# Side-chain changes in a minibinder against Etp

The target was the low molecular weight protein-tyrosine-phosphatase Etp from Escherichia coli O157:H7.

Target sequence: MAQLKFNSILVVCTGNICRSPIGERLLRKRLPGVKVKSAGVHGLVKHPADATAADVAANHGVSLEGHAGRKLTAEMARNYDLILAMESEHIAQVTAIAPEVRGKTMLFGQWLEQKEIPDPYRKSQDAFEHVYGMLERASQEWAKRLSR

Starting binder sequence: QSEAEKLEAEFHFMMIIMFVALRAAWREKHPDGPNADEVDREFEKLFEKLVEEFIREFRKAVA

Structure prediction before any mutation:
Amino acid sequence: MAQLKFNSILVVCTGNICRSPIGERLLRKRLPGVKVKSAGVHGLVKHPADATAADVAANHGVSLEGHAGRKLTAEMARNYDLILAMESEHIAQVTAIAPEVRGKTMLFGQWLEQKEIPDPYRKSQDAFEHVYGMLERASQEWAKRLSR
Amino acid sequence: QSEAEKLEAEFHFMMIIMFVALRAAWREKHPDGPNADEVDREFEKLFEKLVEEFIREFRKAVA
């Protein structure tokens, strides 16, 4: 019954190659029956996931194969029940693109001690591992709340 | 302060749950109405205003 509350979730970061592809796949795995997709406020259109992001995710049993980056549009944002962004700045950027969706936009890390999930792009594998751990914990918290 | 922020986030999420449920009930009763996309956009705008006002007043109340 909890799945009837939300049919669709959009996960947003900057480039749609590091954080949001991982968040998308983690939420999709935990929420069968929910449409989970991702985009970037400055999305790298048709680019695959970052190689380090993909390697780290694969080592945890999560494939990012088939990911193709998308640039966020107002129409895209309107088509989801819930929008989950990585940082407060992303919320501002989503709002600038589609003001009417601000009310349904929250942080992916909303329920964590550190609510903002940092950008690991062009950083060490350890930075990507840290971000992966945050995304995994955040997806667990969202799944608990969305599956009730 | 951390407690007030957590409570704000929980209220915000509850408002989203309620909005999604109410919109689903409306759509069930009006599945093929003309201007369905326009109605959905107006509902989104009204909801955004409601959340914004709630957050403003909640922060005032706990300040």
């Amino acid at each position: 019954m909890a799945q009837l509350k939300f049919n669709s979730i959009l996960v947003v970061c900057t480039g749609n190659i590091c954080r949001s592809p991982i968040g998308e796949r983690l939420l999709r795995k935990r929420l069968p029956g929910v449409k989970v997709k991702s985009a970037g406020v400055h999305g790298l259109v048709k680019h695959p996931a970052d190689a380090t992001a993909a390697d780290v995710a694969a080592n945890h049993g999560v494939s990012l194969e088939g990911h193709a980056g998308r640039k966020l549009t107002a129409e895209m944002a309107r088509n989801y029940d819930l929008i989950l962004a990585m940082e407060s700045e992303h919320i501002a950027q989503v709002t600038a693109i589609a003001p009417e969706v601000r009310g349904k936009t929250m942080l992916f890390g909303q329920w964590l001690e550190q609510k903002e999930i940092p950008d690991p792009y062009r950083k060490s594998q350890d930075a990507f591992e840290h971000v992966y751990g945050m995304l995994e914990r955040a997806s667990q918290e969202w799944a608990k709340r969305l599956s009730r | 302060q951390s407690e007030a922020e957590k409570l704000e986030a929980e209220f915000h999420f509850m408002m989203i749950i309620m909005f999604v449920a109410l919109r689903a009930a409306w759509r069930e009763k009006h599945p093929d109405g003309p201007n369905a996309d326009e109605v959905d956009r107006e509902f989104e705008k009204l909801f955004e205003k409601l959340v914004e006002e709630f957050i403003r007043e909640f922060r005032k109340a706990v300040a």

All structures and binding outcomes described here were computed, and none was measured.

1. The predicted effect of K6Q+M14L+R41I on binding was neutral. Binder Arg41 had lain against target Arg78, positive beside positive, and isoleucine kept the contact without the repulsion. Binder Gln6 only grazed target Trp111 and Arg145, while position 14 stayed out of contact. Any benefit may have been offset as binder Phe13 lost target Met106. The starting design remained the current lead.

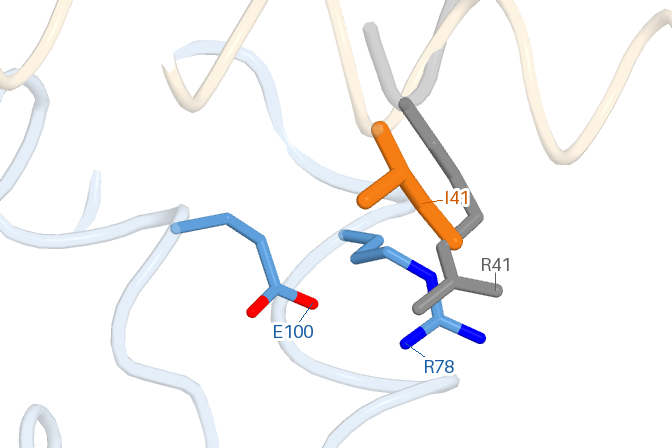
R41I beside target Arg78 and Glu100, with the old side chain gray, the new one orange and target residues blue. Only one of the repeated predictions is pictured each time, with dashes for its possible hydrogen bonds; a bond that most other predictions lack is treated as absent in the text.

2. For the E10L+R23H+R41Y variant, predicted binding deteriorated. Binder Leu10 still rested on target Trp111, and Tyr41 lay against target Arg78 and Glu100. However, His23 gave up arginine's salt bridge to target Asp81, and binder Glu5 lost its bridge to target Lys115. Those lost charge pairs may have contributed, and the changes were dropped.

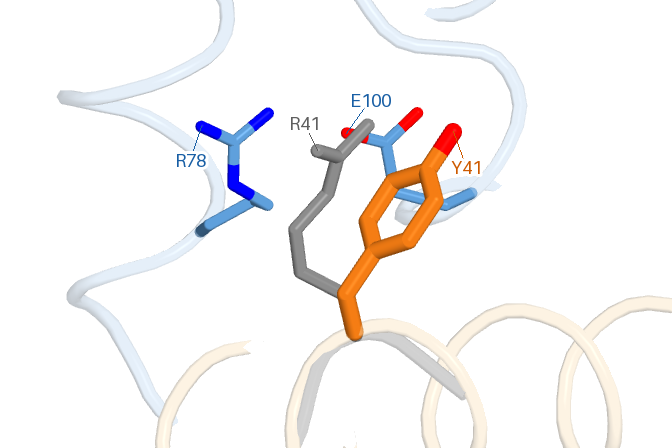
R41Y beside target Arg78 and Glu100.

3. The computed binding outlook for A9W+V20E+E48W was strongly negative. The binder could not be placed reliably, leaving only the old contacts as a guide. Binder Ala9 had sat against target Gln110 and Trp111, Val20 against target Phe6 and Asp81, and Glu48 against target Glu100 and Arg102. Tryptophans might have crowded the interface, and Glu20 could have repelled the nearby aspartate. Nothing was kept.

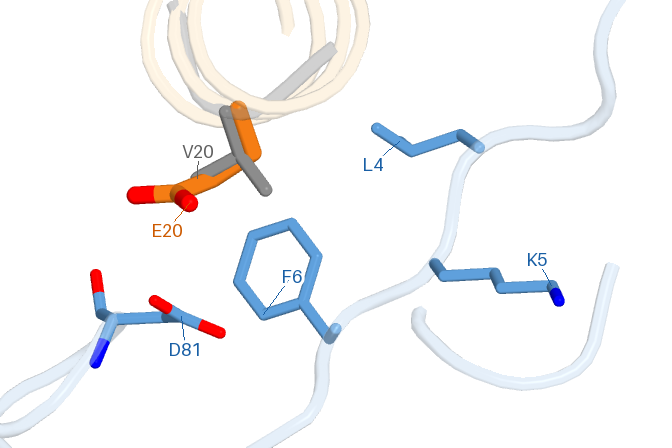
V20E with target Leu4, Lys5, Phe6 and Asp81.

4. Given E5V+R23K+F47Q, the binder was predicted to bind the target no differently. Its salt bridges from position 5 to target Lys115 and from position 23 to target Asp81 faded to glancing contacts, while Gln47 covered target Gly103 as phenylalanine had. Both bridges therefore seemed dispensable, making their loss a poor explanation for round 2. The current lead stood.

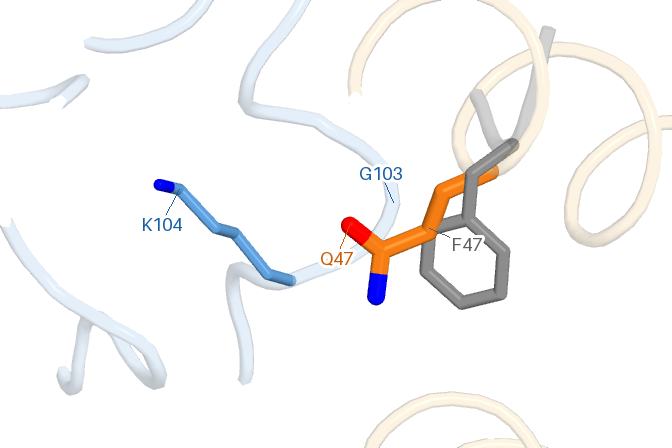
F47Q beside target Gly103 and Lys104.

5. The modelled effect of I17A+F47L+E52A on binding was positive. In the binder's first helix, Ala17 met target Leu4 as well as Phe6, which isoleucine had already touched. In the second, Leu47 kept target Gly103 and added Lys104, while Ala52 shed a faint contact with target Arg102. Smaller nonpolar side chains may have let the helices settle closer, though no change was tested alone. This variant became the current lead.

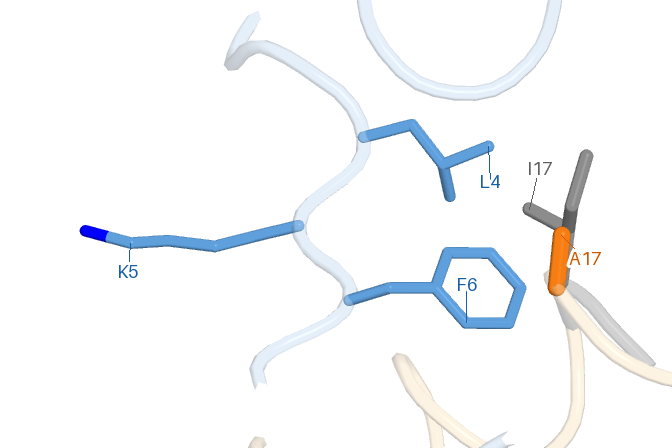
I17A with target Leu4, Lys5 and Phe6.

6. For the H12A+A25E+E44D+E48A variant, binding was predicted to persist unchanged. Binder Ala12 lost histidine's hydrogen bond to the backbone of target Gly103. The shorter Asp44 preserved the salt bridge to target Lys104 and also met Glu100 there. Binder position 48 remained marginal, and position 25 made no contact. The hydrogen bond was apparently either expendable or compensated for. The changes were not retained.

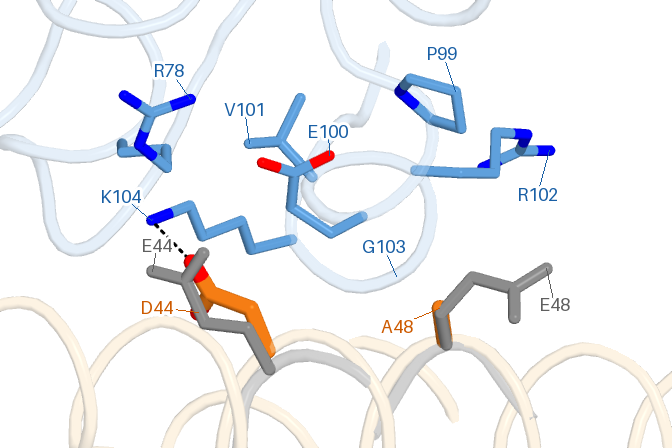
E44D and E48A with target Arg78 and the stretch from Pro99 to Lys104.

7. The predicted binding outlook for E10V+I16Y+R41Y+E44H was strongly negative, and no dependable bound arrangement emerged. Binder Ile16 had nestled among target Phe6, Leu82, Gly103, Lys104 and Met106, where tyrosine may have been too large. The other changes removed the charges that had paired binder Glu10, Arg41 and Glu44 with target Arg145, Glu100 and Lys104, respectively. These causes could not be separated, and the current lead stayed.

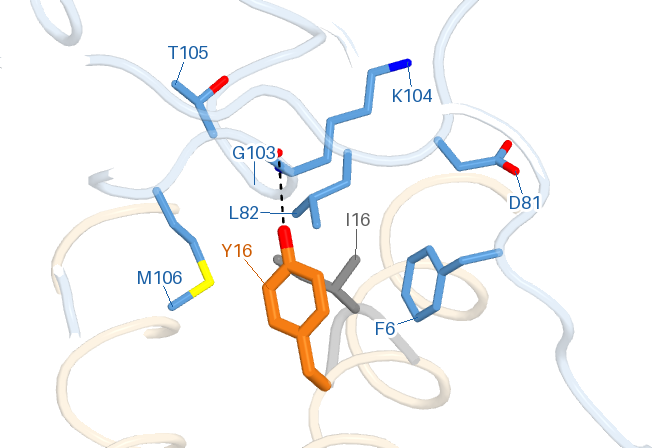
I16Y among target Phe6, Asp81, Leu82 and Gly103 to Met106.

8. Given H12V+E42L+V51I, the binder was expected to bind the target far worse. Its Val12 still touched target Met106 but could not hydrogen-bond to Gly103. Binder Ile51 stayed on that glycine, and Leu42 made no contact. Since Ala12 had lost the same bond in round 6 without an overall penalty, the contacts did not readily explain the drop. Valine's poor helix-forming tendency might have mattered. The variant was discarded.

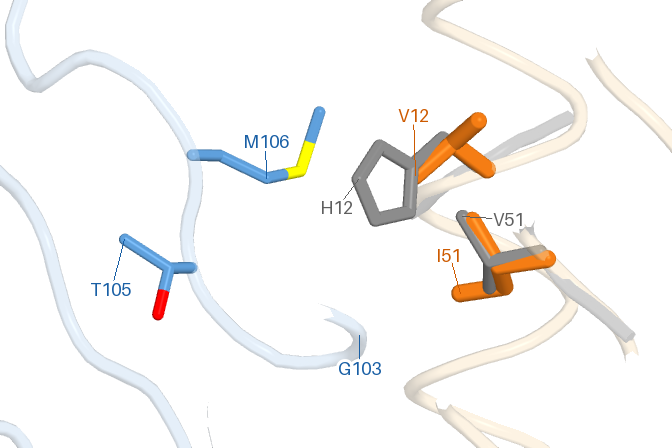
H12V and V51I with target Gly103, Thr105 and Met106.

9. The computed effect of F13L+E44D+V51I on binding was neutral. Binder Phe13 had occupied a largely hydrophobic patch formed by target Phe6, Met106, Trp111, Trp142, Arg145 and Leu146. Leucine held most of it, trading Trp111 for target Leu4, so an aromatic ring seemed unnecessary. Binder Asp44 again paired with target Lys104, and Ile51 stayed on target Gly103. The current lead was unchanged.

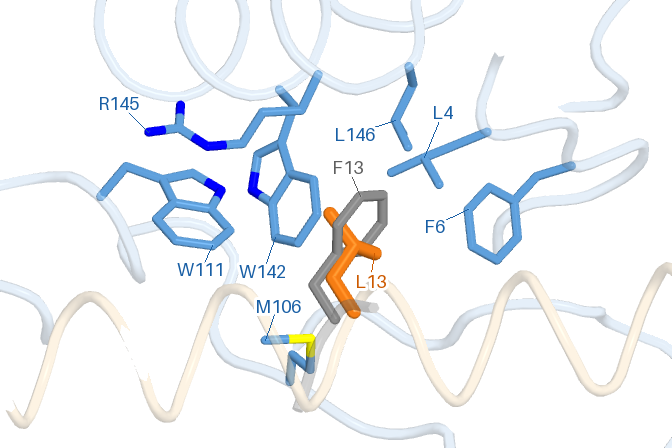
F13L among target Leu4, Phe6, Met106, Trp111, Trp142, Arg145 and Leu146.

10. For the F13L+R41I+E44D variant, predicted binding improved slightly. Binder Leu13 exchanged target Trp111 for Leu82, and Asp44 kept its bridge to target Lys104. Binder Ile41 gave up a bridge to target Glu100 but lay against Arg78 without a like charge. Compared with round 9, this suggested a small benefit from adding Ile41 or retaining Val51, although R41I had brought no net gain in round 1. All three changes entered the current lead.

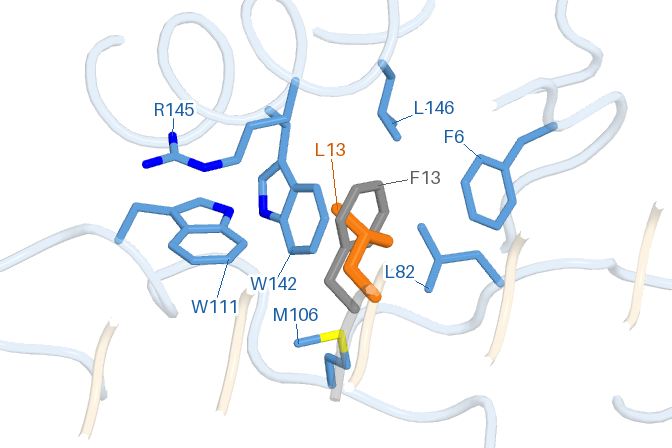
F13L among target Phe6, Leu82, Met106, Trp111, Trp142, Arg145 and Leu146.

11. The modelled binding outlook for A21Q+R23K+E48A+L50G was neutral. Binder positions 21 and 50 had no lasting contact before or after. Lys23 came near the like charge of target Lys104, and Ala48 largely withdrew from target Arg102 and Gly103, while binder Ile16 regained target Leu82. These shifts were presumably minor or cancelled out, and none of the changes was carried forward.

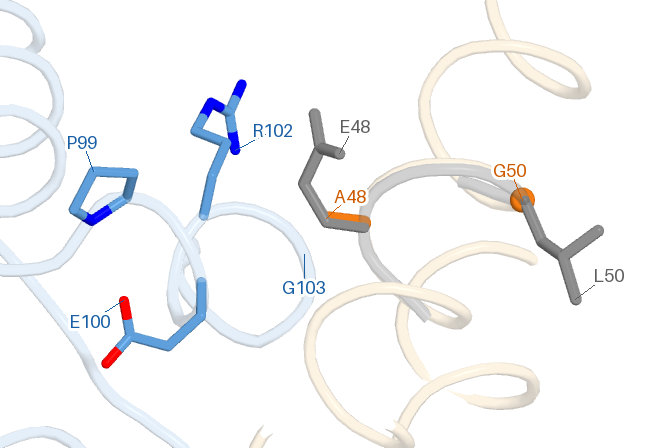
E48A and L50G with target Pro99, Glu100, Arg102 and Gly103.

12. Given K6Y+L13W+V51Y, the binder was predicted to bind the target worse. Its Tyr6 and Trp13 both reached target Trp111, and Tyr51 formed a hydrogen bond with target Arg102. Meanwhile, binder Glu5 lost its bridge to target Lys115, and Glu48 left target Gly103. The contacts alone did not explain the decline, but the larger rings may have strained the fit even while touching more surface. The current lead held.

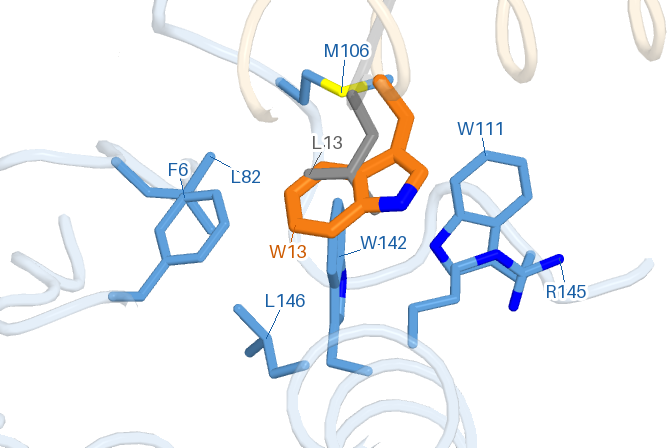
L13W among target Phe6, Leu82, Met106, Trp111, Trp142, Arg145 and Leu146.

13. The predicted effect of H12D+V20I+D44E+L47F on binding was strongly negative. The binder sat differently, with Ile20 moving into the patch around target Trp142 formerly occupied by binder Leu13. Its Asp12 and Phe47 went to target Ala2 and Leu4, and Glu44 lost the bridge to target Lys104. Aspartate might have been unwelcome where histidine had met the target backbone, but that was not isolated. The changes were dropped.

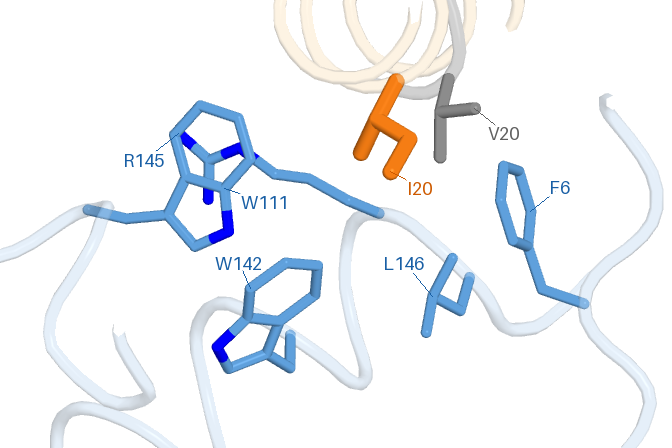
V20I with target Phe6, Trp111, Trp142, Arg145 and Leu146, the old binder overlaid on the new pose.

14. For the F11I+R23K+D37E+E48A variant, computed binding improved slightly. Binder Asp37 had made no lasting contact, whereas glutamate, one carbon longer, formed a salt bridge with target Arg78. Binder position 11 stayed off the target, and Lys23 and Ala48 behaved as in the neutral round 11. The new bridge was thus a plausible, unproven source of the gain. All four changes joined the current lead.

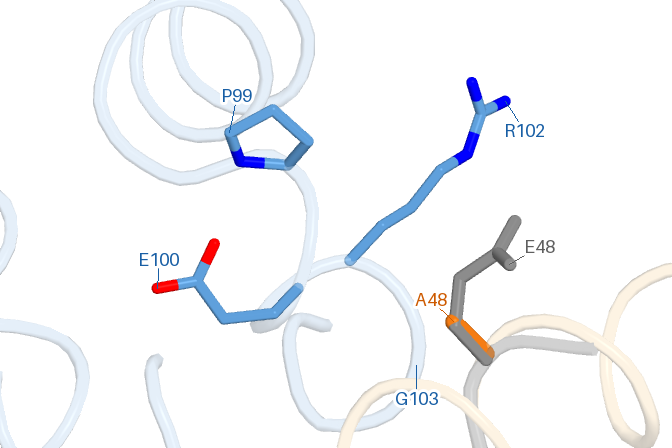
E48A with target Pro99, Glu100, Arg102 and Gly103.

15. The predicted binding outlook for H12Q+V20I+G33E was neutral. Binder Gln12 reproduced histidine's hydrogen bond to the target Gly103 backbone and its contact with Met106, as a neutral hydrogen-bond donor of similar reach might. Binder Ile20 matched valine against target Phe6 and Asp81, suggesting that V20I alone had not driven the shift in round 13. Glu33, in the binder's loop, made no contact. The current lead was retained.

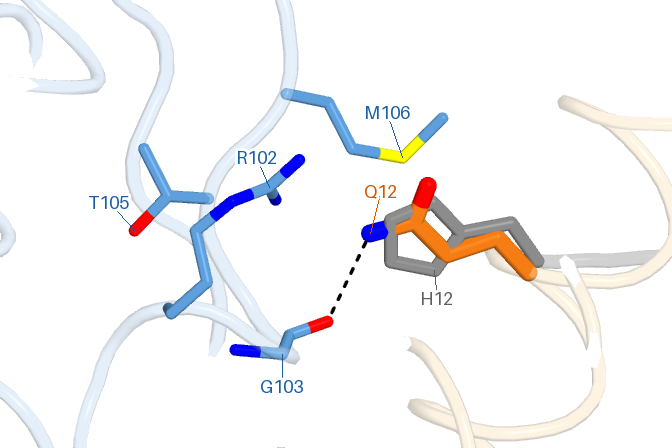
H12Q with target Arg102, Gly103, Thr105 and Met106.

16. Given A17Q+V20I+E42L+K45S, the binder was expected to bind the target slightly worse. Its Gln17 kept target Phe6 but lost Leu4, and binder Glu10 lost its salt bridge to target Arg145. Contacts at binder positions 20, 42 and 45 were unaltered. A longer polar side chain may have suited the nonpolar surface opposite position 17 less well than alanine. The variant was set aside.

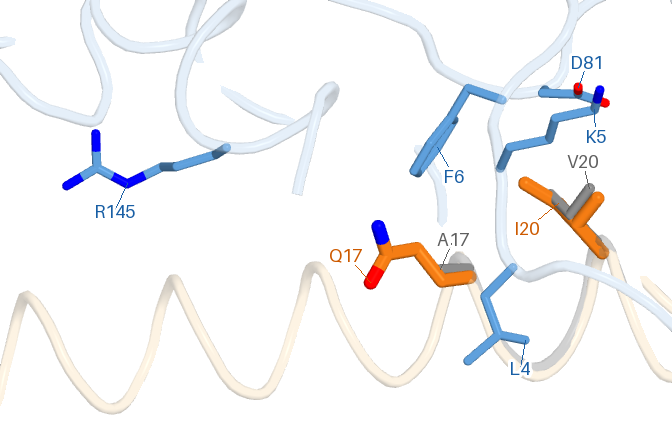
V20I and A17Q with target Leu4, Lys5, Phe6, Asp81 and Arg145.

17. The modelled effect of A17Q+K45S+L47F on binding was negative. This time binder Gln17 kept target Leu4 and Phe6 and hydrogen-bonded to Arg148, yet the bridge from binder Glu10 to target Arg145 vanished again. Neither Phe47 nor Asp44 of the binder lay snugly against target Lys104 any longer. Looser packing around that lysine may have added to the penalty, consistent with round 5. Nothing was carried forward.

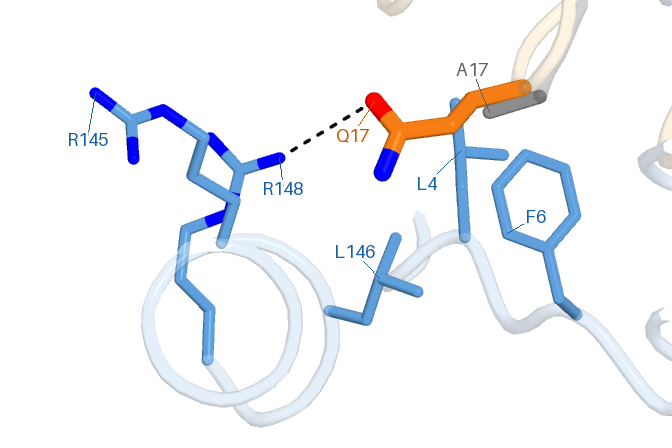
A17Q with target Leu4, Phe6, Arg145, Leu146 and Arg148.

18. For the E10Y+H12L+V20Y+V51S variant, predicted binding deteriorated sharply. Binder Tyr10 lost the bridge to target Arg145, Leu12 let go of target Gly103 and Met106, and Ser51 only brushed that glycine. Binder Tyr20 gained a hydrogen bond to target Asn7 but left Phe6. The new bond probably could not repay losses spread across both helices, and the current lead stayed.

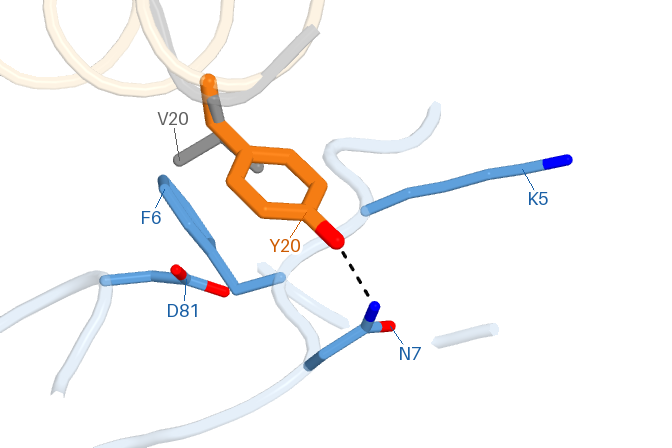
V20Y with target Lys5, Phe6, Asn7 and Asp81.

The best design overall came from round 14 and was predicted to bind far better than the start. It carried F11I+F13L+I17A+R23K+D37E+R41I+E44D+F47L+E48A+E52A.

Final binder sequence: QSEAEKLEAEIHLMMIAMFVALKAAWREKHPDGPNAEEVDIEFDKLLAKLVAEFIREFRKAVA

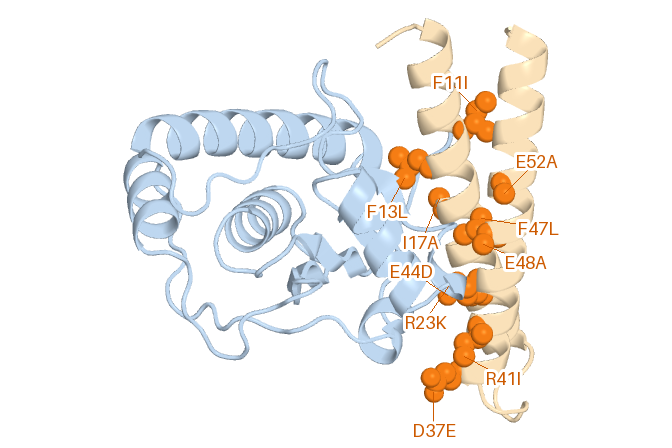
The whole final complex, with the target pale blue, the binder pale orange and side chains that differ from the start as orange spheres.

Against Etp, the predictions favored a first helix with compact nonpolar side chains. Binder Leu13 and Ile16 covered the hydrophobic surface around target Phe6 and Met106, flanked by Ala9 at target Trp111, Ala17 at target Leu4 and Val20 at target Phe6. Histidine or glutamine at binder position 12 bonded to the target Gly103 backbone, and Glu10 paired with target Arg145. On the second helix, they favored acids facing the target's positive charges, with aliphatic packing alongside: binder Glu37 and Ile41 at target Arg78, Asp44 and Leu47 at target Lys104, and Val51 over target Gly103.

They disfavored variants with large aromatics at binder positions 9, 16, 20 or 51, tryptophan at 13, acids at 12 or 20, valine or leucine at 12, or glutamine at 17. Because changes always came in groups, each preference remained an inference, but a close fit generally fared better in the predictions than added bulk.